Engineer: The target is a DUF4258 domain-containing protein from Flavobacteriaceae, and the binder is a nanobody, numbered sequentially along its chain.

Target: MKYILNYKRSPHFEERLRARHIDPFLVSLCLGKGVAVPKRSQRVEFTLSKECIMNAIRQGYILAGDCLCITSLTVVTKRRMLITVFAKFGDTGIAN

Starting design: QVQLVESGGGLVQAGGSLRLSCAASGSISSNYLMGWYRQAPGKQRELVATIDSGGSTYYADSVKGRFTISRDNAKNTVYLQMNSLKPEDTAVYYCRHGQFVGGDFETYWGQGTQVTVSS

Folding the sequences together gives this model.
Amino acid sequence: MKYILNYKRSPHFEERLRARHIDPFLVSLCLGKGVAVPKRSQRVEFTLSKECIMNAIRQGYILAGDCLCITSLTVVTKRRMLITVFAKFGDTGIAN
Amino acid sequence: QVQLVESGGGLVQAGGSLRLSCAASGSISSNYLMGWYRQAPGKQRELVATIDSGGSTYYADSVKGRFTISRDNAKNTVYLQMNSLKPEDTAVYYCRHGQFVGGDFETYWGQGTQVTVSS
């Protein structure tokens, strides 16, 4: 069983998900099609690239509005627990 | 390979309640995510609520405390109980199903059901 949607959610993950208004379908896509990179302490980082996000929109897996301005999404797991999630957004910041 | 049929929409006065149903048929995985989205005229479709096969739920801030998503696995059906309805809840409500098949994530949409909340 390669991909499981039934991860437990840590309080920190819930806070990040809510605060950043990230669609759970995008989290699920990231767990299924994201690039998995093992880290220390049994953590795994799953990252969706911009190309994967655009391909998913093209194939109808997600709505374009679900991913507005997102250039990558990373979901961090430890065993069967979702630890945190963060997104990078398109360059809106000429910092000045 | 998955078909979704929404039902339960209609006209209701503000403060009222409706219960939407989404019946899934076809090749349903035991490892899934289902949700409700809505689209008001002239607006983009927006997330309302999700539930996964493990029972974890998510709600948009605009509906939290008023709407409840639930499921009946025996019937492959997801429900959206909508209480304390407001005119701004008026929209076409769409069911969405996502599942993993052979390492691929697939997603499907229902045809939509209209909800109209009159003042």
């Amino acid at each position: 069983m390669k991909y499981i949607l039934n991860y437990k959610r840590s309080p920190h993950f819930e806070e990040r998900l809510r605060a950043r208004h990230i669609d759970p379908f995008l989290v699920s896509l990231c767990l299924g099609k994201g690039v998995a990179v093992p880290k220390r302490s049994q953590r795994v980082e799953f990252t969706l690239s911009k190309e994967c996000i655009m391909n998913a929109i093209r194939q109808g897996y997600i709505l374009a509005g679900d991913c507005l301005c997102i250039t990558s999404l990373t979901v961090v797991t430890k065993r069967r627990m979702l630890i945190t999630v963060f997104a990078k957004f398109g360059d809106t910041g000429i910092a000045n | 390979q998955v078909q979704l049929v929404e039902s339960g929409g209609g006209l209701v006065q503000a403060g009222g309640s409706l219960r939407l149903s989404c019946a899934a048929s076809g090749s349903i995985s035991s490892n899934y995510l289902m949700g409700w989205y809505r689209q008001a005229p002239g607006k983009q479709r927006e997330l309302v609520a999700t539930i996964d096969s493990g029972g974890s739920t998510y709600y948009a801030d605009s509906v939290k405390g008023r709407f409840t998503i639930s499921r009946d696995n025996a019937k492959n059906t997801v429900y959206l109980q909508m209480n304390s309805l407001k005119p701004e809840d008026t929209a076409v409500y769409y069911c969405r199903h996502g599942q993993f098949v052979g390492g691929d994530f697939e997603t499907y949409w229902g045809q939509g059901t209209q909800v109209t909340v009159s003042s």

How does it sit?

Analyst: Every structure and outcome here is computed, not measured. The binder's L33, Y37, T50, R96 and F105 gather around target F25, with Y58 against target L17 and P24. Binder N31, S53 and G54 hydrogen-bond to the target's N-terminal stretch, which F100 also touches. Each edit is compared with the parent, the best design so far.

Engineer: Which way does R96Q/G103Q shift affinity?

Analyst: Sharply downward, in the prediction. In the parent, CDR3's R96 lies against target F25 and hydrogen-bonds to the backbone of Y61, while binder G103 only grazes the target. The variant has no reliable pose, and this design alone cannot separate the edits.

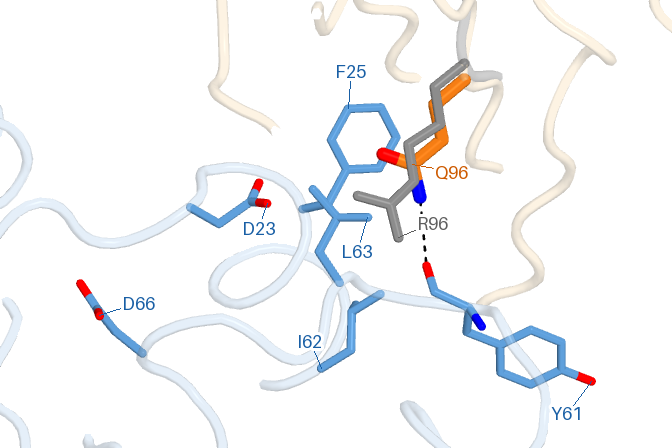
R96Q near target F25 and Y61, with the old side chain gray, the new one orange and target residues blue. Dashes in these pictures mark polar contacts in a single prediction; the text counts only contacts that most of the models share.

Engineer: Could R96W give a tighter hold?

Analyst: No, a far looser hold is predicted. Again no dependable pose emerges. Tryptophan offers plenty of surface, but it may lack the flexible reach that lets arginine lie along target F25 while bonding to Y61.

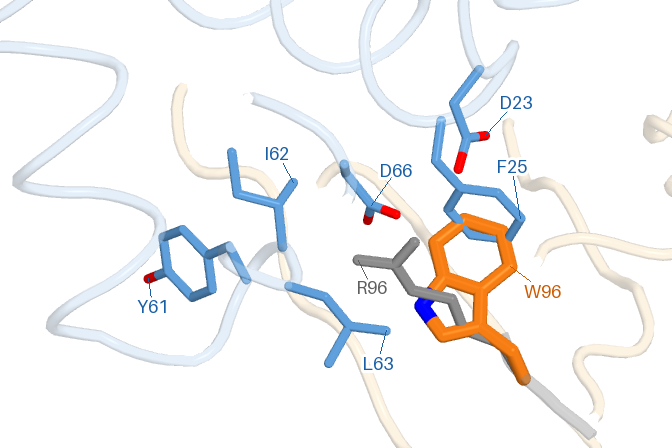
R96W laid onto the parent's pose, near target F25 and Y61.

Engineer: How would you classify L33I/G54L?

Analyst: As affinity-enhancing, by prediction. In CDR1, I33 contacts target P24 and F25 just as leucine does. In CDR2, position 54 trades a backbone hydrogen bond to target N6 for leucine packing against N6 and Y7. That added surface may help, but either edit could be responsible. Both carry forward.

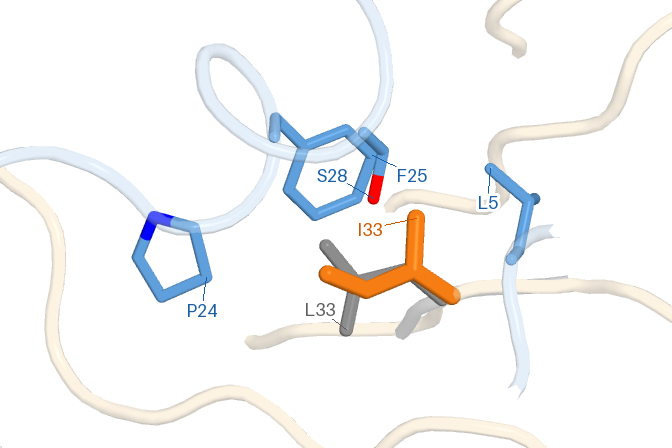
L33I beside target P24 and F25.

Engineer: Is S53Q tolerated without loss of affinity?

Analyst: Yes, and predicted affinity even improves. In this parent, the binder's S53 only brushes target N6, whereas the longer glutamine hydrogen-bonds to it. That pairing of amides seems to outweigh losses in CDR3, including the salt bridge from D104 to target K33. Q53 joins the parent.

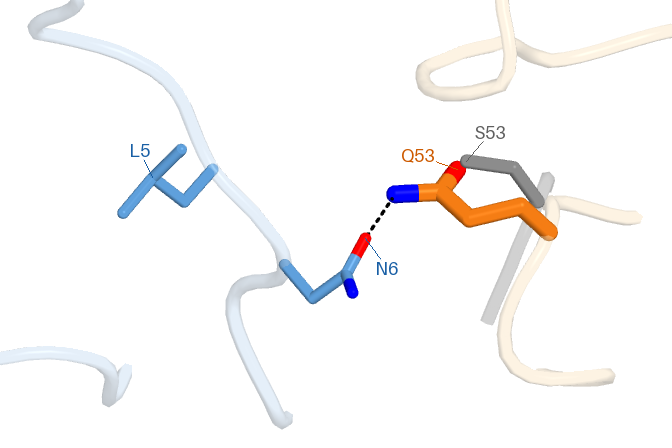
S53Q beside target L5 and N6.

Engineer: In which direction does S56Y move affinity?

Analyst: Upward; modelled affinity rises. Serine at this CDR2 position touches only target R9. Tyrosine lies against both K8 and R9 and hydrogen-bonds to R9's backbone, while binder N31 gains a bond to target N6. An aromatic ring plausibly suits those long, positively charged side chains. Y56 is kept.

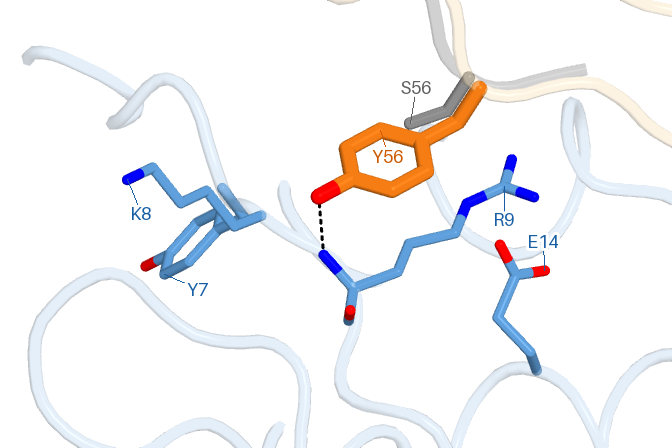
S56Y beside target K8 and R9.

Engineer: Could L54Y tighten the grip?

Analyst: No, the predicted hold is looser. Tyrosine keeps leucine's contacts with target N6 and K8, adds Y7 and hydrogen-bonds to N6. However, binder N31 and F100 lose their interactions with target I4. The larger ring may gain locally at the expense of the neighboring loops, so L54 stays.

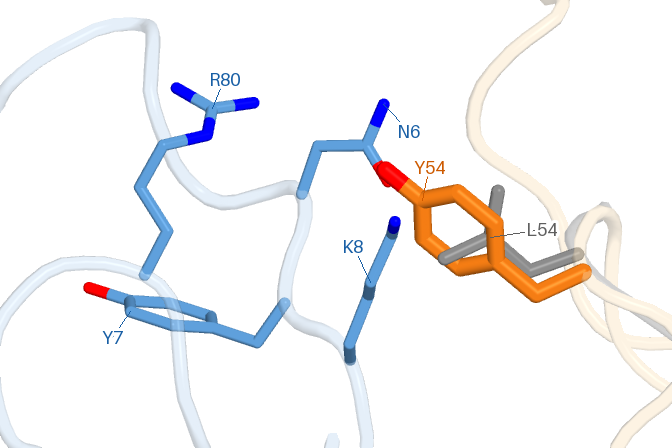
L54Y among target N6, Y7 and K8.

Engineer: Is F100E enhancing, reducing or neutral?

Analyst: About neutral, as computed. The CDR3 phenylalanine rests on target I4 and S28. Glutamate keeps the I4 contact and hydrogen-bonds to the backbone of I4 and L5, while binder N31 loses its bonds to target I4 and N6. The exchanges appear to cancel, and the parent keeps F100.

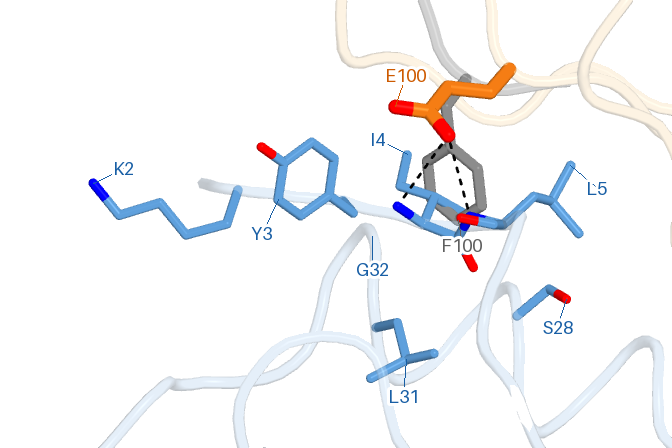
F100E near target I4, L5 and S28.

Engineer: Does the binder tolerate F105K?

Analyst: No, predicted affinity falls steeply. The parent's F105, in CDR3, sits among target F25, S28, L29 and Y61. Lysine yields no trustworthy pose, probably because it replaces a broad ring with a narrow, charged chain in a largely hydrophobic patch.

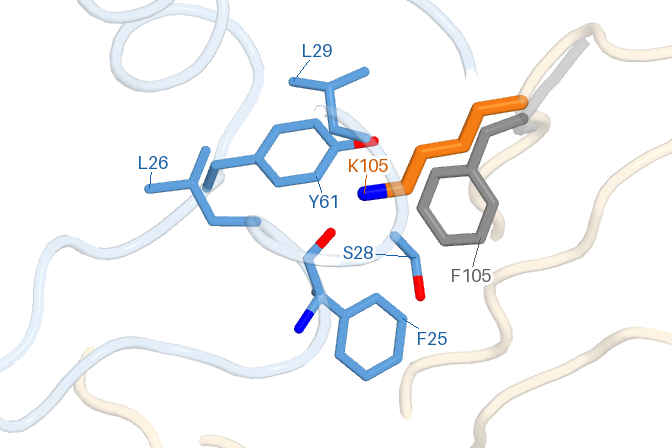
F105K laid onto the parent's pose, among target F25, S28, L29 and Y61.

Engineer: Which way does F105I take affinity?

Analyst: Far downward, the prediction says. Isoleucine keeps target L29, touches K33 and makes a backbone hydrogen bond to Y61, but no longer packs against F25, S28 or Y61. Hydrophobicity alone seems insufficient, and the site likely needs the ring's size and flat shape.

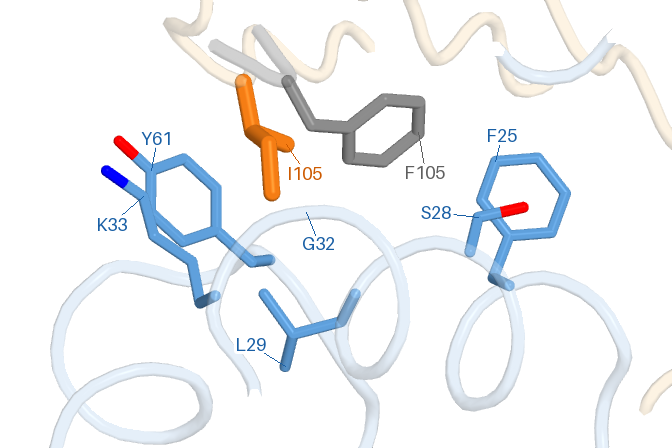
F105I near target F25, L29, K33 and Y61.

Engineer: Could G103Q alone strengthen the hold?

Analyst: No, the expected hold stays similar. Glycine and glutamine both merely skim the target's N-terminus and G32, and G103 stays. This suggests R96Q drives the loss in the earlier pair, although that design has a different parent.

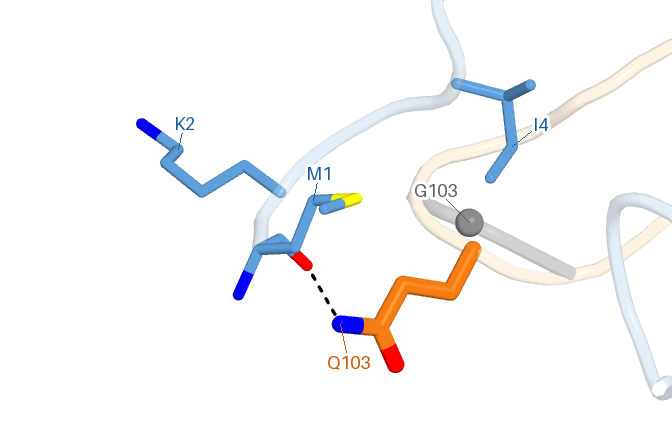
G103Q near target M1, K2 and I4.

Engineer: How does L54G/Y56S classify?

Analyst: As strongly affinity-reducing in the prediction. Both positions revert to their starting residues. G54 has no lasting target contact, and S56 still touches target R9 but gives up K8 and the bond to R9's backbone. This fits CDR2 needing substantial side chains here, without showing each edit's share.

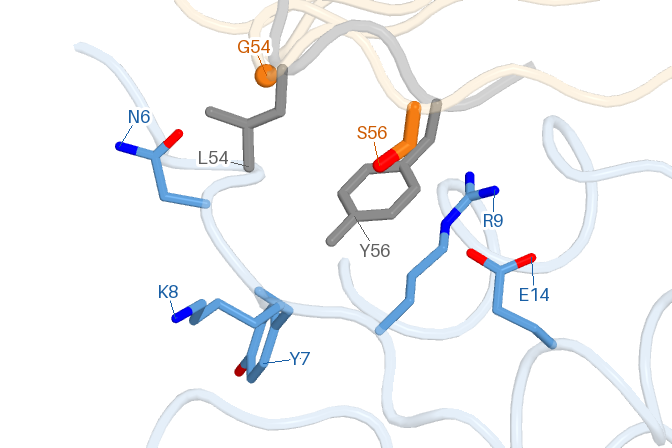
L54G/Y56S beside target N6, K8 and R9.

Engineer: Is L54I/F105I tolerated?

Analyst: No, much of the predicted affinity is lost. The parent's L54 meets target N6 and K8, and its F105 meets the F25 patch, but the variant has no credible pose. F105I alone is already very costly, so this says little about isoleucine at 54.

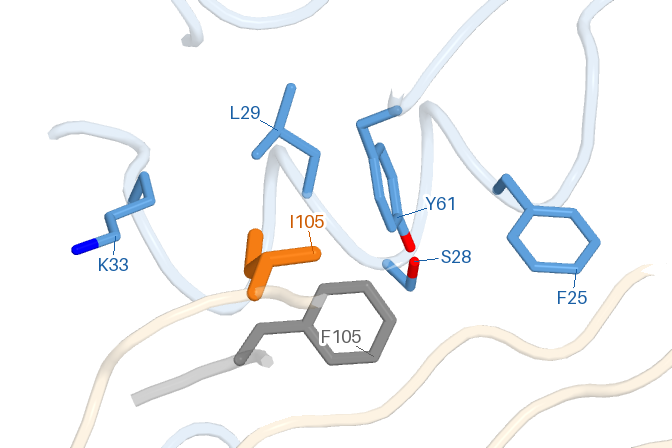
F105I, from the paired edit, near target F25, L29 and Y61.

Engineer: Where does Y56I send affinity?

Analyst: Steeply downward, as modelled. Isoleucine still touches target R9 but loses K8 and the backbone hydrogen bond. The pose also shifts, with binder Q53 losing its bond to target N6 and L54 leaving K8. Like serine, this shorter side chain apparently cannot span what tyrosine does.

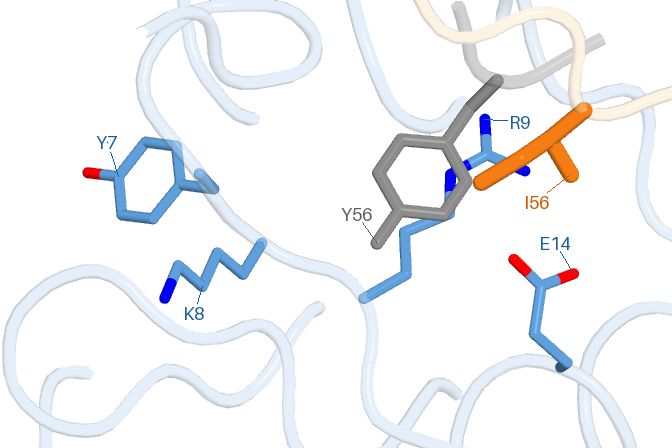
Y56I beside target K8 and R9.

Engineer: Could R96Y hold the target more tightly?

Analyst: No, the computed hold is much looser. In this parent, R96 lies against target F25 and Y61. Tyrosine, like tryptophan, produces no reliable pose, so an aromatic ring seems a poor substitute despite those aromatic neighbors.

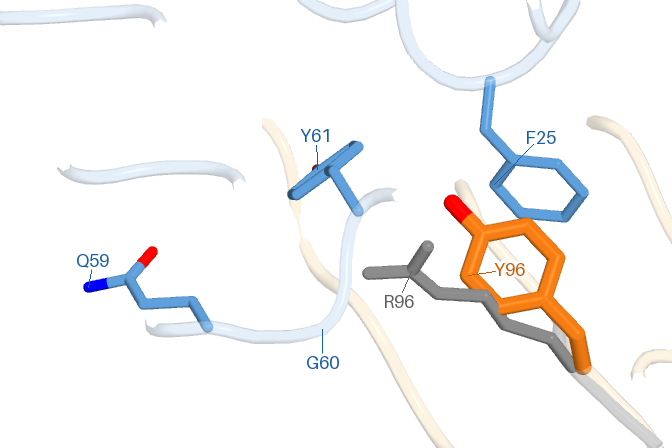
R96Y laid onto the parent's pose, near target F25 and Y61.

Engineer: Which class does I33L/F100Y fall into?

Analyst: Affinity-reducing, by prediction. L33 keeps the contacts with target P24 and F25. Y100 leaves target I4 for G32 and hydrogen-bonds to the backbone of S28, while binder R96 and F105 stop packing against target Y61. That rearrangement may be the cost, but neither edit can be singled out.

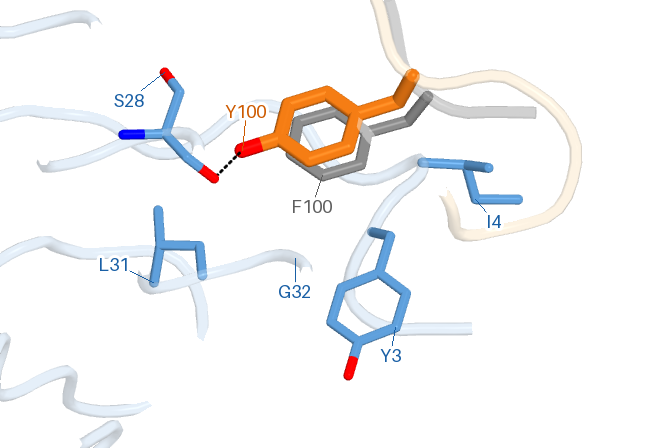
F100Y near target I4, S28 and G32.

Engineer: Can the binder take R96G/G102S without losing affinity?

Analyst: No, the predicted loss is large. G96 hardly reaches target F25 and loses Y61, and binder F105 also comes off F25. Position 102 goes from grazing target M1 and K2 to no consistent contact. Removing arginine is the likelier cause, given its other substitutions, though the edits come together.

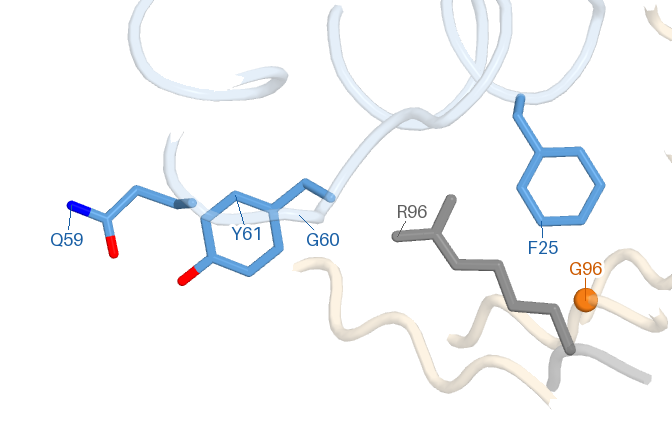
R96G near target F25 and Y61.

Engineer: Which way does F105D shift affinity?

Analyst: Sharply downward, according to the prediction. No dependable pose results. Aspartate is short and charged, and likely cannot cover target F25, L29 and Y61 as phenylalanine does.

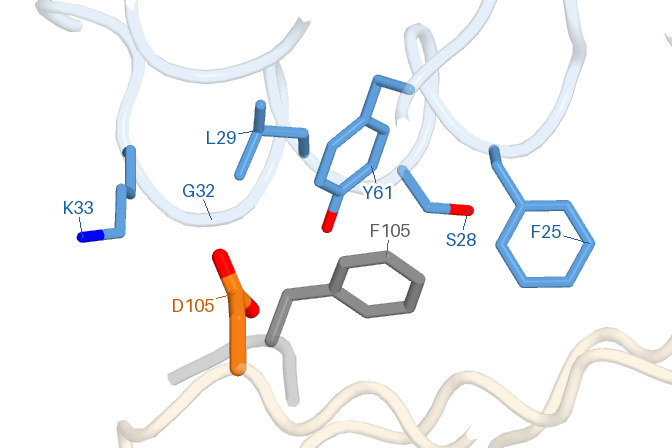
F105D laid onto the parent's pose, near target F25, L29 and Y61.

Engineer: Which design is best overall?

Analyst: The one carrying L33I/S53Q/G54L/S56Y. It is predicted to bind far better than the start, with a confidently modelled interface.

Final design: QVQLVESGGGLVQAGGSLRLSCAASGSISSNYIMGWYRQAPGKQRELVATIDQLGYTYYADSVKGRFTISRDNAKNTVYLQMNSLKPEDTAVYYCRHGQFVGGDFETYWGQGTQVTVSS

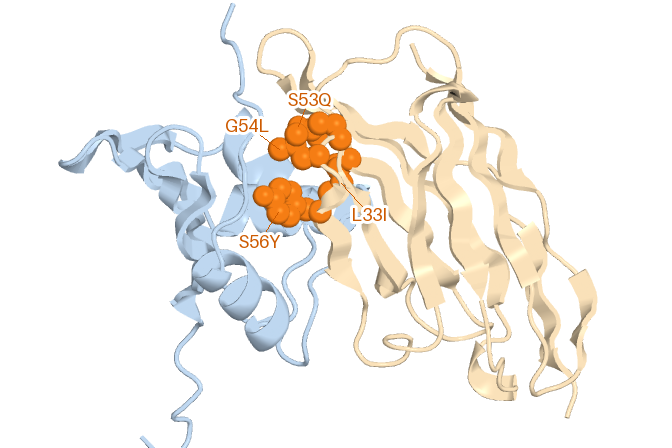
The final complex, with the target pale blue, the binder pale orange and side chains that differ from the start as orange spheres.

Engineer: What does this target want from a binder?

Analyst: The predictions favor close coverage of target F25 and Y61 by the binder's long, flexible R96 and aromatic F105. Binder I33, Y37, T50 and Y58 surround target P24 and F25, though edits at 33 are never isolated and the others are unedited. Along target N6 to R9, the predictions favor a hydrogen-bonding glutamine at binder 53, leucine at 54 and tyrosine at 56. There is more freedom at binder 100, which accepts glutamate, and at 103, which accepts glutamine.

They disfavor replacing R96, putting charged or smaller aliphatic residues at 105, shortening Y56 and enlarging L54 to tyrosine. An added contact is not enough by itself, since it can come with losses elsewhere in the interface.